Researcher: How does a small protein grip a surface where aromatic and aliphatic side chains sit among acidic and basic ones? That is the problem at this site on Coprobacter shikimate kinase.

The target sequence is MKRIFLTGYMGSGKSTLGLRLAQKAGLSFIDLDHYIETRFRKTINEIFAEKGEKEFRIIERNMLREVGEFEDVIIATGGGAPCFFDNIDYMNKQGCCIYLQTTPEILFQRLKHARSNRPLLRDKTDSELMEFIKTNLSAREEKYKRSSIIFDTGELESYDAIEKAVERLYTIIEQK

The starting 64-residue minibinder is MREEIKKLIERKVREAAKAEGIKIKRIGKYSIARKSRKRRYRVFFMLRDEDGKKYILFDFKLSR

A model of the two together, with the target as the first chain:
């Protein structure tokens, strides 16, 4: 039985790599945010707006503990989930945590082209976006680095790069 | 997983989709959590319909 958690900042490739890794490894894939939305029948943005961040983080912790019971699964967590409560310790106990480590520069390049699809980023200039990434990543990375495995994603700008990253990840999880 | 259990899960997936008004185009891969006791299962899965991806979550219990 395998259970794998992917941690990392937004734009690190948790869903892209996670879904492909799950397919290659014969595992199921759960995006924690999609699980929460399904459970509450609301988008993440709606839950935040109605309940605020404090209550959302409690919901997120509770939902993490629900998905942490699934078998033979790769779970992509939201960027904040590892940073609150004892969530990273729980994930390390329940399975293998992999931090998808990506530089602020690479994150910026990925996020600047997807900015319009993310309400928190939509109105930021390039300079504001880079500073936002640096500040938030700096605040969170100590928690991400508590993952059992730190994986340098590199640039994921081509199908070849993504496939090579998935192959590297597959080799790592086969050894566990 | 036993073929009987796979068939049961697919039937319950179709029942859950019907209850939600989702017209199944294709059943995707799903995840199964076993509760700590009592042969209870939780299933999370993705379906595709005309409007795109849909996600369904349900619990069921195996009778003895």
């Amino acid at each position: 039985m395998k259970r794998i958690f992917l941690t990392g900042y937004m734009g690190s490739g948790k869903s892209t790599l996670g879904l492909r890794l799950a397919q290659k490894a014969g595992l199921s894939f759960i995006d924690l945010d999609h699980y929460i939305e399904t459970r509450f029948r609301k988008t993440i943005n709606e839950i935040f707006a109605e309940k605020g961040e404090k209550e959302f983080r409690i919901i997120e912790r509770n939902m993490l503990r629900e998905v942490g019971e699934f078998e033979d699964v790769i779970i992509a967590t939201g960027g904040g989930a590892p940073c609150f409560f004892d969530n990273i310790d729980y994930m390390n106990k329940q399975g293998c945590c992999i931090y998808l480590q990506t530089t602020p520069e690479i994150l910026f390049q990925r996020l600047k082209h997807a900015r319009s699809n993310r309400p928190l980023l939509r109105d930021k200039t390039d300079s504001e976006l880079m500073e936002f990434i640096k500040t938030n990543l700096s605040a969170r990375e100590e928690k991400y680095k508590r993952s059992s495995i730190i994986f340098d994603t590199g640039e994921l700008e081509s199908y070849d790069a993504i496939e090579k990253a998935v192959e590297r990840l597959y080799t790592i999880i086969e050894q566990k | 997983m036993r073929e009987e259990i796979k068939k049961l899960i697919e039937r319950k997936v179709r029942e859950a989709a019907k209850a939600e008004g989702i017209k199944i185009k294709r059943i995707g891969k799903y995840s199964i959590a076993r509760k700590s006791r009592k042969r209870r299962y939780r299933v999370f899965f993705m379906l595709r319909d005309e409007d795109g991806k849909k996600y369904i979550l349900f619990d069921f219990k195996l009778s003895r």

Modeller: Every structure and outcome here reflects a computed view of the interface, not a measurement.

Researcher: Trial 1 swaps Y to S at binder position 30, in a loop, and K to R at 35, in the first strand. Y30 has a backbone hydrogen bond to target S28, while K35 has no lasting contact.

Modeller: The pair is predicted to be beneficial and enters the parent sequence. S30 hydrogen-bonds to the target backbone at Q23, L27 and F29, and R35 rests against target E69 and F70. Binder R34 and S36 gain bonds to target E71, though binder E20 loses its salt bridge to target R41. Serine may let the loop settle closer, but neither swap is isolated.

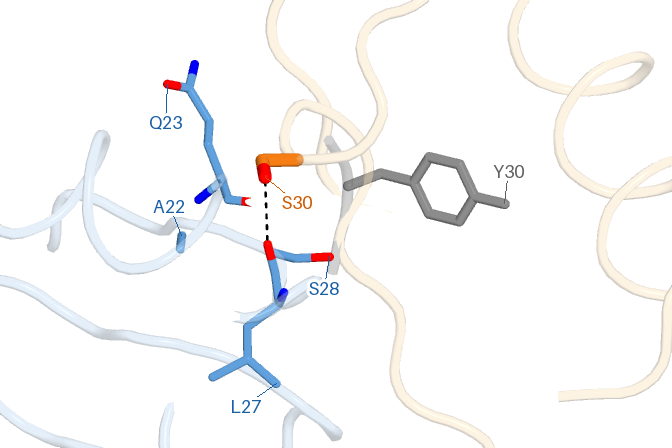
Y to S at position 30, old binder overlaid on the new pose, with the old side chain gray, the new orange, and target A22, Q23, L27 and S28 blue. These views use one predicted model apiece and draw its polar contacts as dashes; the description keeps to bonds found in a majority of the models.

Researcher: Trial 2 swaps S to A at 30, A to V at 33 and Y to L at 55. S30 makes those backbone bonds, A33 touches target I30 and F70, and third-strand Y55 lies against target H34 and T38, hydrogen-bonding to the histidine.

Modeller: A large predicted loss, with no reliable binding pose. Lost hydroxyls or crowding at 33 could contribute.

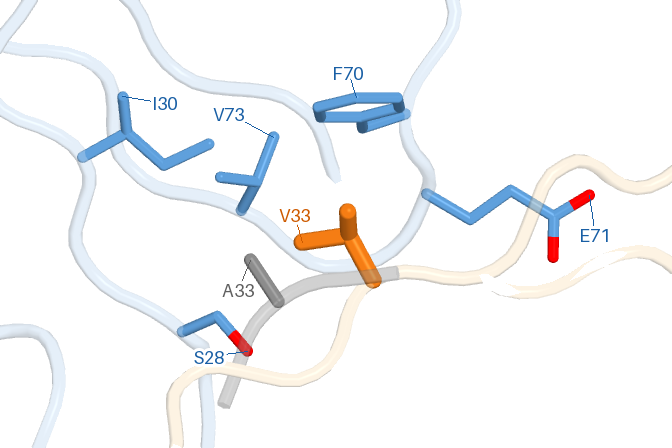
A to V at position 33, beside target I30 and F70.

Researcher: Trial 3 swaps F to W at 44, in the second strand, and L to P at 57, in the third. F44 nestles among target I30, H34, Y35, T38 and F70, and L57 meets target Y35 and R39.

Modeller: It comes out far behind, and its placement is uncertain. Tryptophan may be too bulky, or proline may disrupt the strand.

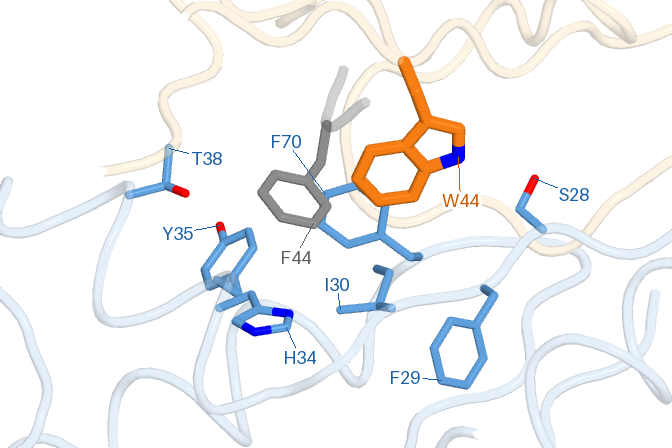
F to W at position 44, overlaid on the earlier pose near target I30, Y35 and F70.

Researcher: Trial 4 swaps S to R at 36, in the first strand, where backbone and side chain both hydrogen-bond to target E71.

Modeller: The calculation favors it, so R36 joins the parent sequence. Only the backbone bond remains, but binder S30 gains contacts with target A22 and S28. Positive charge plausibly suits this acidic stretch.

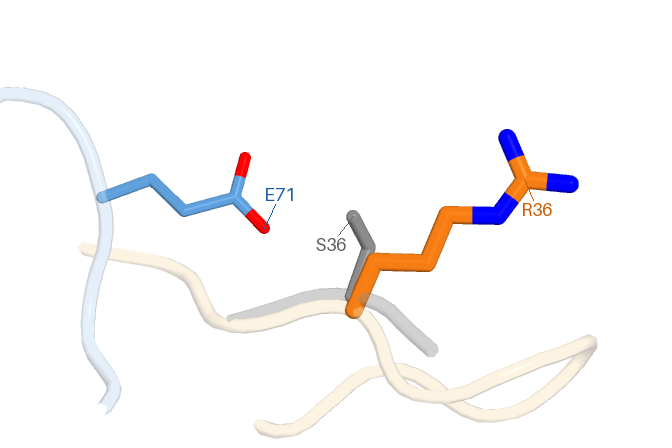
S to R at position 36, beside target E71.

Researcher: Trial 5 swaps Y to R at 55, replacing the ring against target H34 and T38.

Modeller: That is strongly disfavored, leaving no dependable pose. A flexible, charged chain probably cannot reproduce the ring's fit.

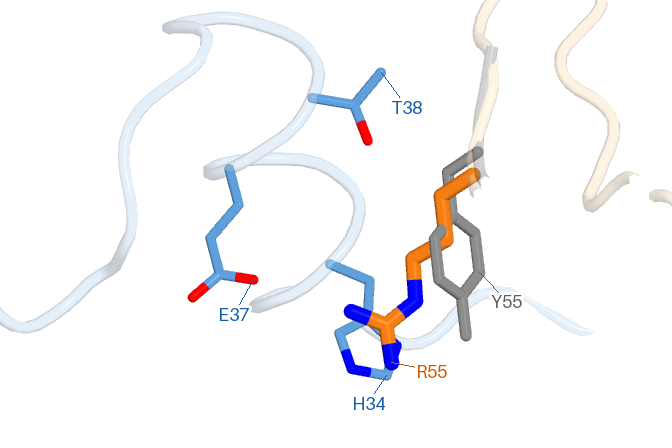
Y to R at position 55, overlaid on the earlier pose near target H34, E37 and T38.

Researcher: Trial 6 swaps R to V at 34 and L to A at 62. First-strand R34 pairs backbones with target E71 and forms salt bridges with E71 and D72. Loop residue L62 has no regular target partner.

Modeller: The predicted loss is large. With no clear pose, the contacts cannot apportion blame.

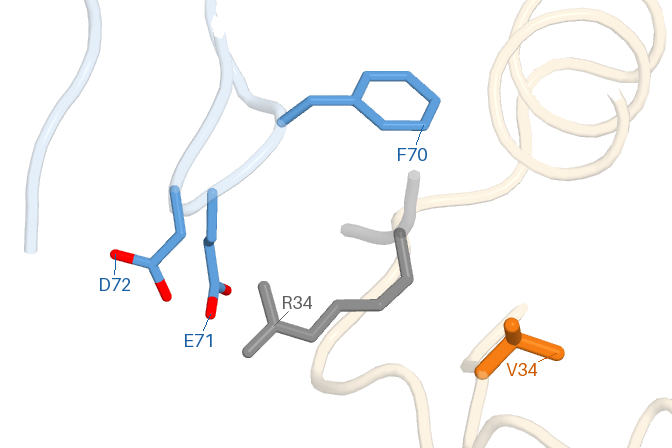
R to V at position 34, overlaid on the earlier pose near target F70, E71 and D72.

Researcher: Trial 7 swaps K to H at 29, R to E at 37 and Y to F at 55. Loop residue K29 bonds to target Q23's backbone, R37 grazes target E69, and Y55 bonds to target H34.

Modeller: This is a much poorer predicted binder. H29 touches target L19, E37 finds no steady partner, and F55 keeps its packing without the hydrogen bond. Binder S30 also loses its bonds to target A22 and Q23. Lost hydrogen bonds or repulsion between acids might be responsible.

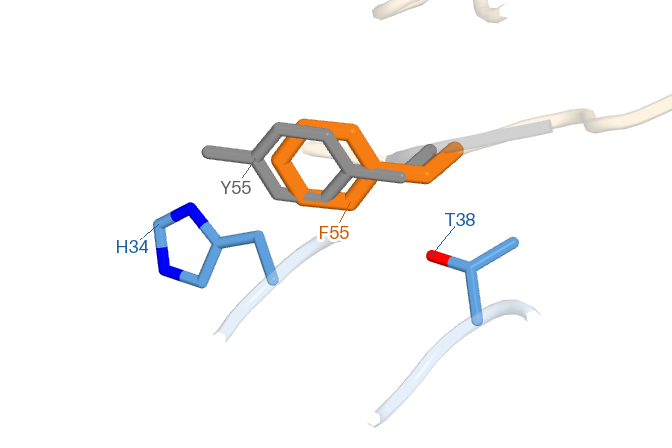
Y to F at position 55, beside target H34 and T38.

Researcher: Trial 8 swaps A to Y at 33, whose methyl meets target I30 and F70.

Modeller: It is predicted to be severely deleterious, and no convincing complex forms. The space there seems too tight for a ring.

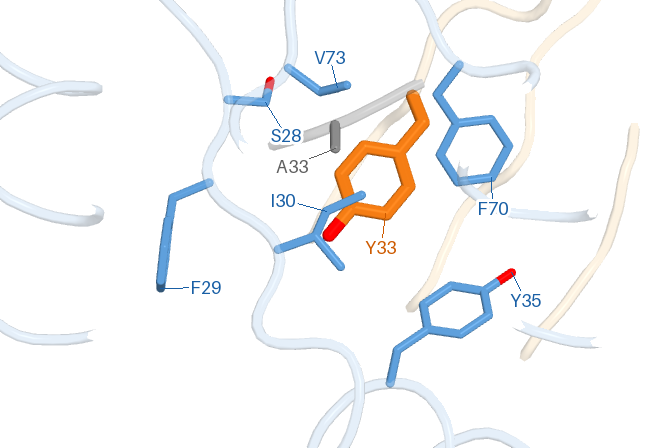
A to Y at position 33, near target I30, Y35 and F70.

Researcher: Trial 9 swaps only R to V at 34, removing the partner of target E71 and D72.

Modeller: It falls far behind, without a trustworthy pose. Those salt bridges may help secure this particular parent sequence.

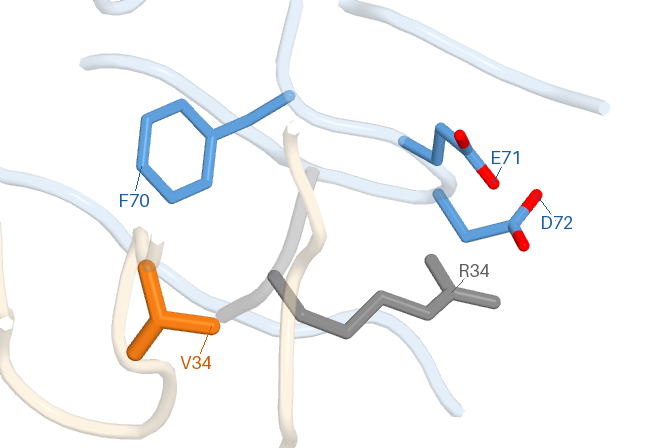
R to V at position 34, placed on the earlier pose beside target F70, E71 and D72.

Researcher: Trial 10 swaps R to I at 36 and I to Q at 56. R36 has its backbone bond to target E71, and third-strand I56 just brushes target T38.

Modeller: The calculation strongly disfavors the pair and cannot place the binder reliably. Lost charge or a destabilized sheet could explain it.

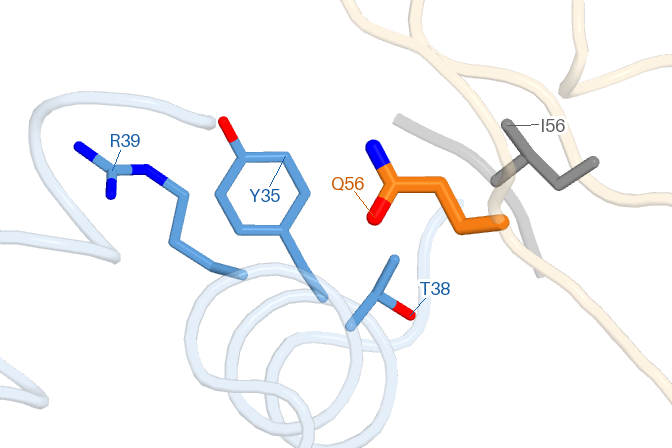
I to Q at position 56, overlaid on the earlier pose near target Y35, T38 and R39.

Researcher: Trial 11 swaps L to S at 57, which leans on target Y35 and R39.

Modeller: A large predicted loss follows, and the pose becomes uncertain. Serine is probably too small and polar to cover that surface.

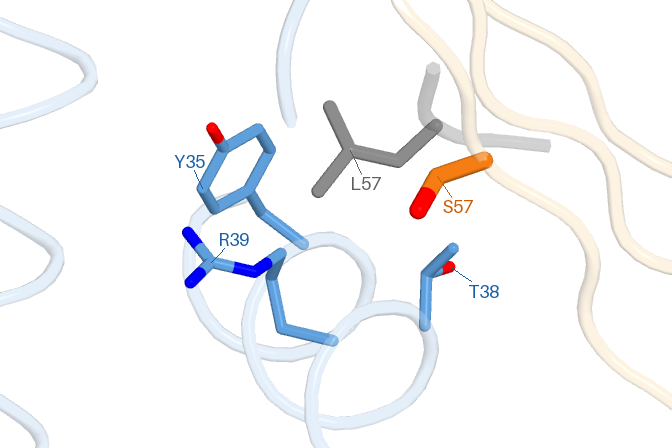
L to S at position 57, beside target Y35, T38 and R39.

Researcher: Trial 12 swaps K to R at 23, S to F at 30 and R to V at 34. Loop residue K23 has no stable contact, S30 tucks against target A22, Q23 and S28, and R34 bridges to target E71 and D72.

Modeller: It comes out far behind, with no settled pose. Phenylalanine may crowd the loop, but V34 alone already causes such a loss.

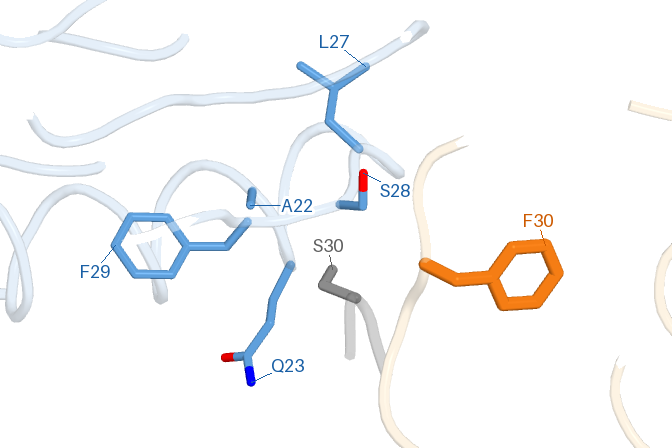
S to F at position 30, overlaid on the earlier pose near target A22, Q23 and S28.

Researcher: Trial 13 swaps only Y to L at 55, opposite target H34 and T38.

Modeller: The variant is a far poorer predicted binder, lacking a reliable pose. Leucine offers neither flat ring nor hydroxyl, so hydrophobicity alone appears insufficient.

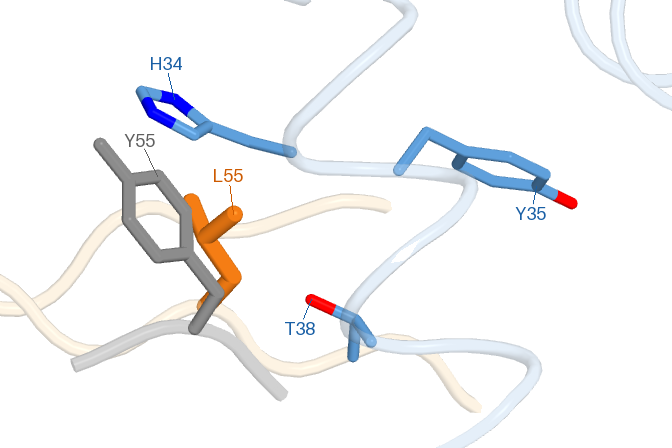
Y to L at position 55, overlaid on the earlier pose near target H34, Y35 and T38.

Researcher: Trial 14 swaps F to V at 44, amid the target patch around I30, Y35 and F70.

Modeller: That is heavily disfavored, with no clear docking. Valine likely falls short of spanning the patch.

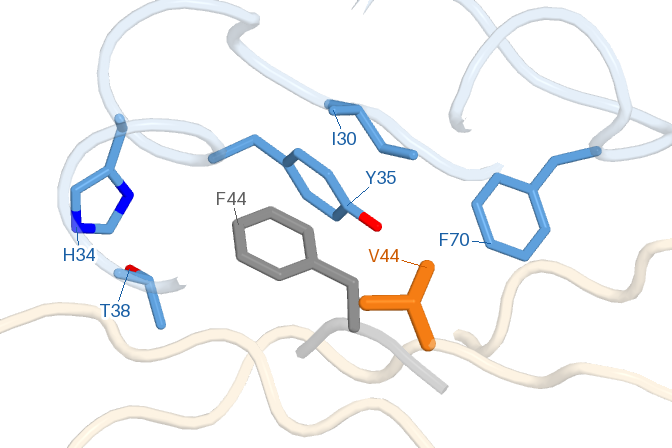
F to V at position 44, among target I30, H34, Y35, T38 and F70.

Researcher: Trial 15 swaps F to I at 44, against the same patch.

Modeller: Again the predicted loss is large and the pose unresolved, suggesting that the patch needs phenylalanine's reach and flat face.

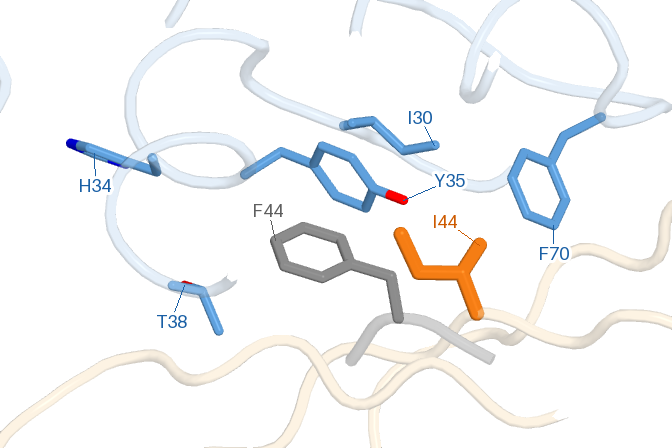
F to I at position 44, among target I30, H34, Y35, T38 and F70.

Researcher: Trial 16 swaps R to V at 34, R to E at 35 and R to K at 42. R34 pairs with target E71 and D72, and R35 touches target E69 and F70. Second-strand R42 bridges to target E66, hydrogen-bonds to Y35 and touches F70.

Modeller: Together they are predicted to be highly deleterious, giving no credible pose. Glutamate may repel the target's acids, but V34 confounds any reading of the other swaps.

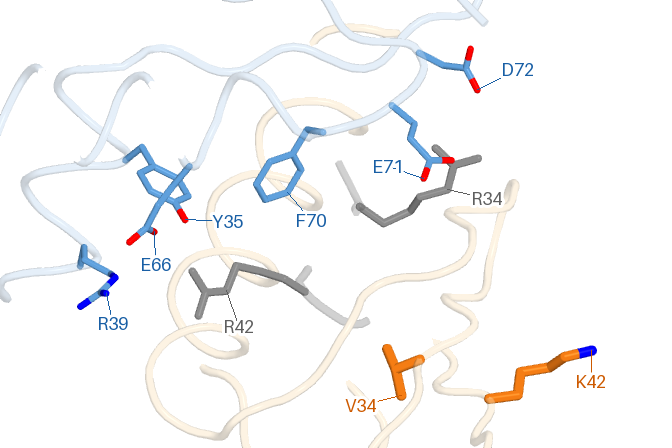
R to K at position 42 and R to V at 34, overlaid on the earlier pose near target Y35, E66, E71 and D72.

Researcher: Trial 17 swaps R to V at 34, F to A at 45 and K to I at 53. R34 has its salt bridges to target E71 and D72. F45 and K53, in the second and third strands, make no sustained target contact.

Modeller: This is a large predicted gain, and all three swaps are kept. V34 retains the backbone pairing with target E71 without the salt bridges, and binder M46 now touches target L19. The contacts do not explain the reversal. Changes at 45, 53 or both may adjust the sheet so that valine, a good strand former, fits.

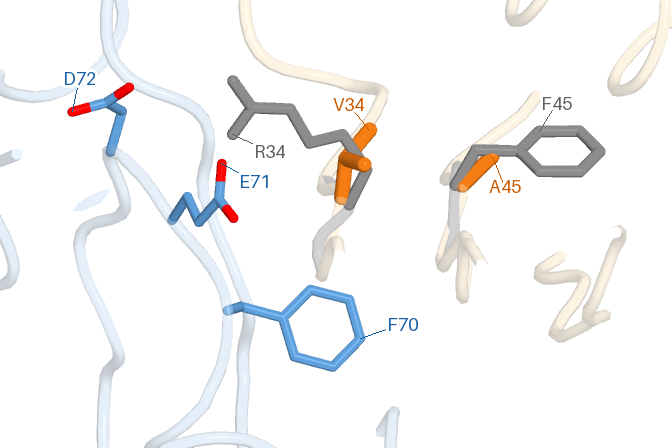
R to V at position 34 and F to A at 45, with target F70, E71 and D72.

Researcher: Which design is best overall?

Modeller: That one, which has a confident predicted interface and is far ahead of the start. It carries S30, V34, R35, R36, A45 and I53.

Its sequence is MREEIKKLIERKVREAAKAEGIKIKRIGKSSIAVRRRKRRYRVFAMLRDEDGIKYILFDFKLSR

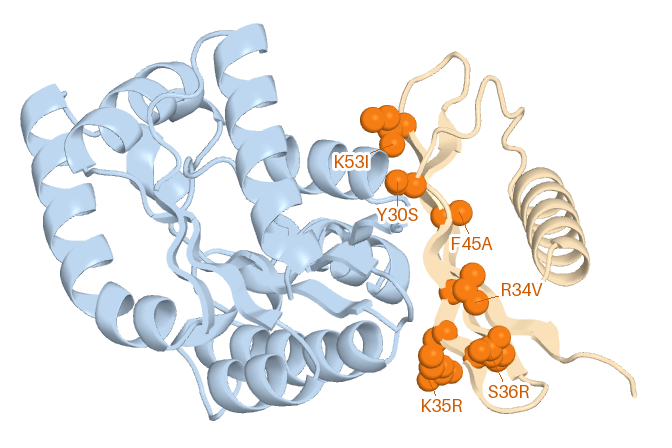
The final complex, target pale blue and binder pale orange, with side chains that differ from the start as orange spheres.

Researcher: What does this target want from a binder?

Modeller: The predictions favor a close-fitting core of binder residues: phenylalanine at 44, tyrosine at 55, hydrophobic leucine at 57 and small alanine at 33. Beside it, position 34 pairs backbones with target E71, while arginines at 35, 36, 37 and 42 meet target E66, E69 and E71, and serine at 30 bonds to the target backbone. Among those arginines and the serine, only 36 is tested alone.

The calculation disfavors aliphatic replacements for the rings at 44 and 55, arginine at 55, a bulky ring at 33 and serine at 57. Valine at 34 is favored only in the design that also has A45 and I53, so judge that swap together with its background.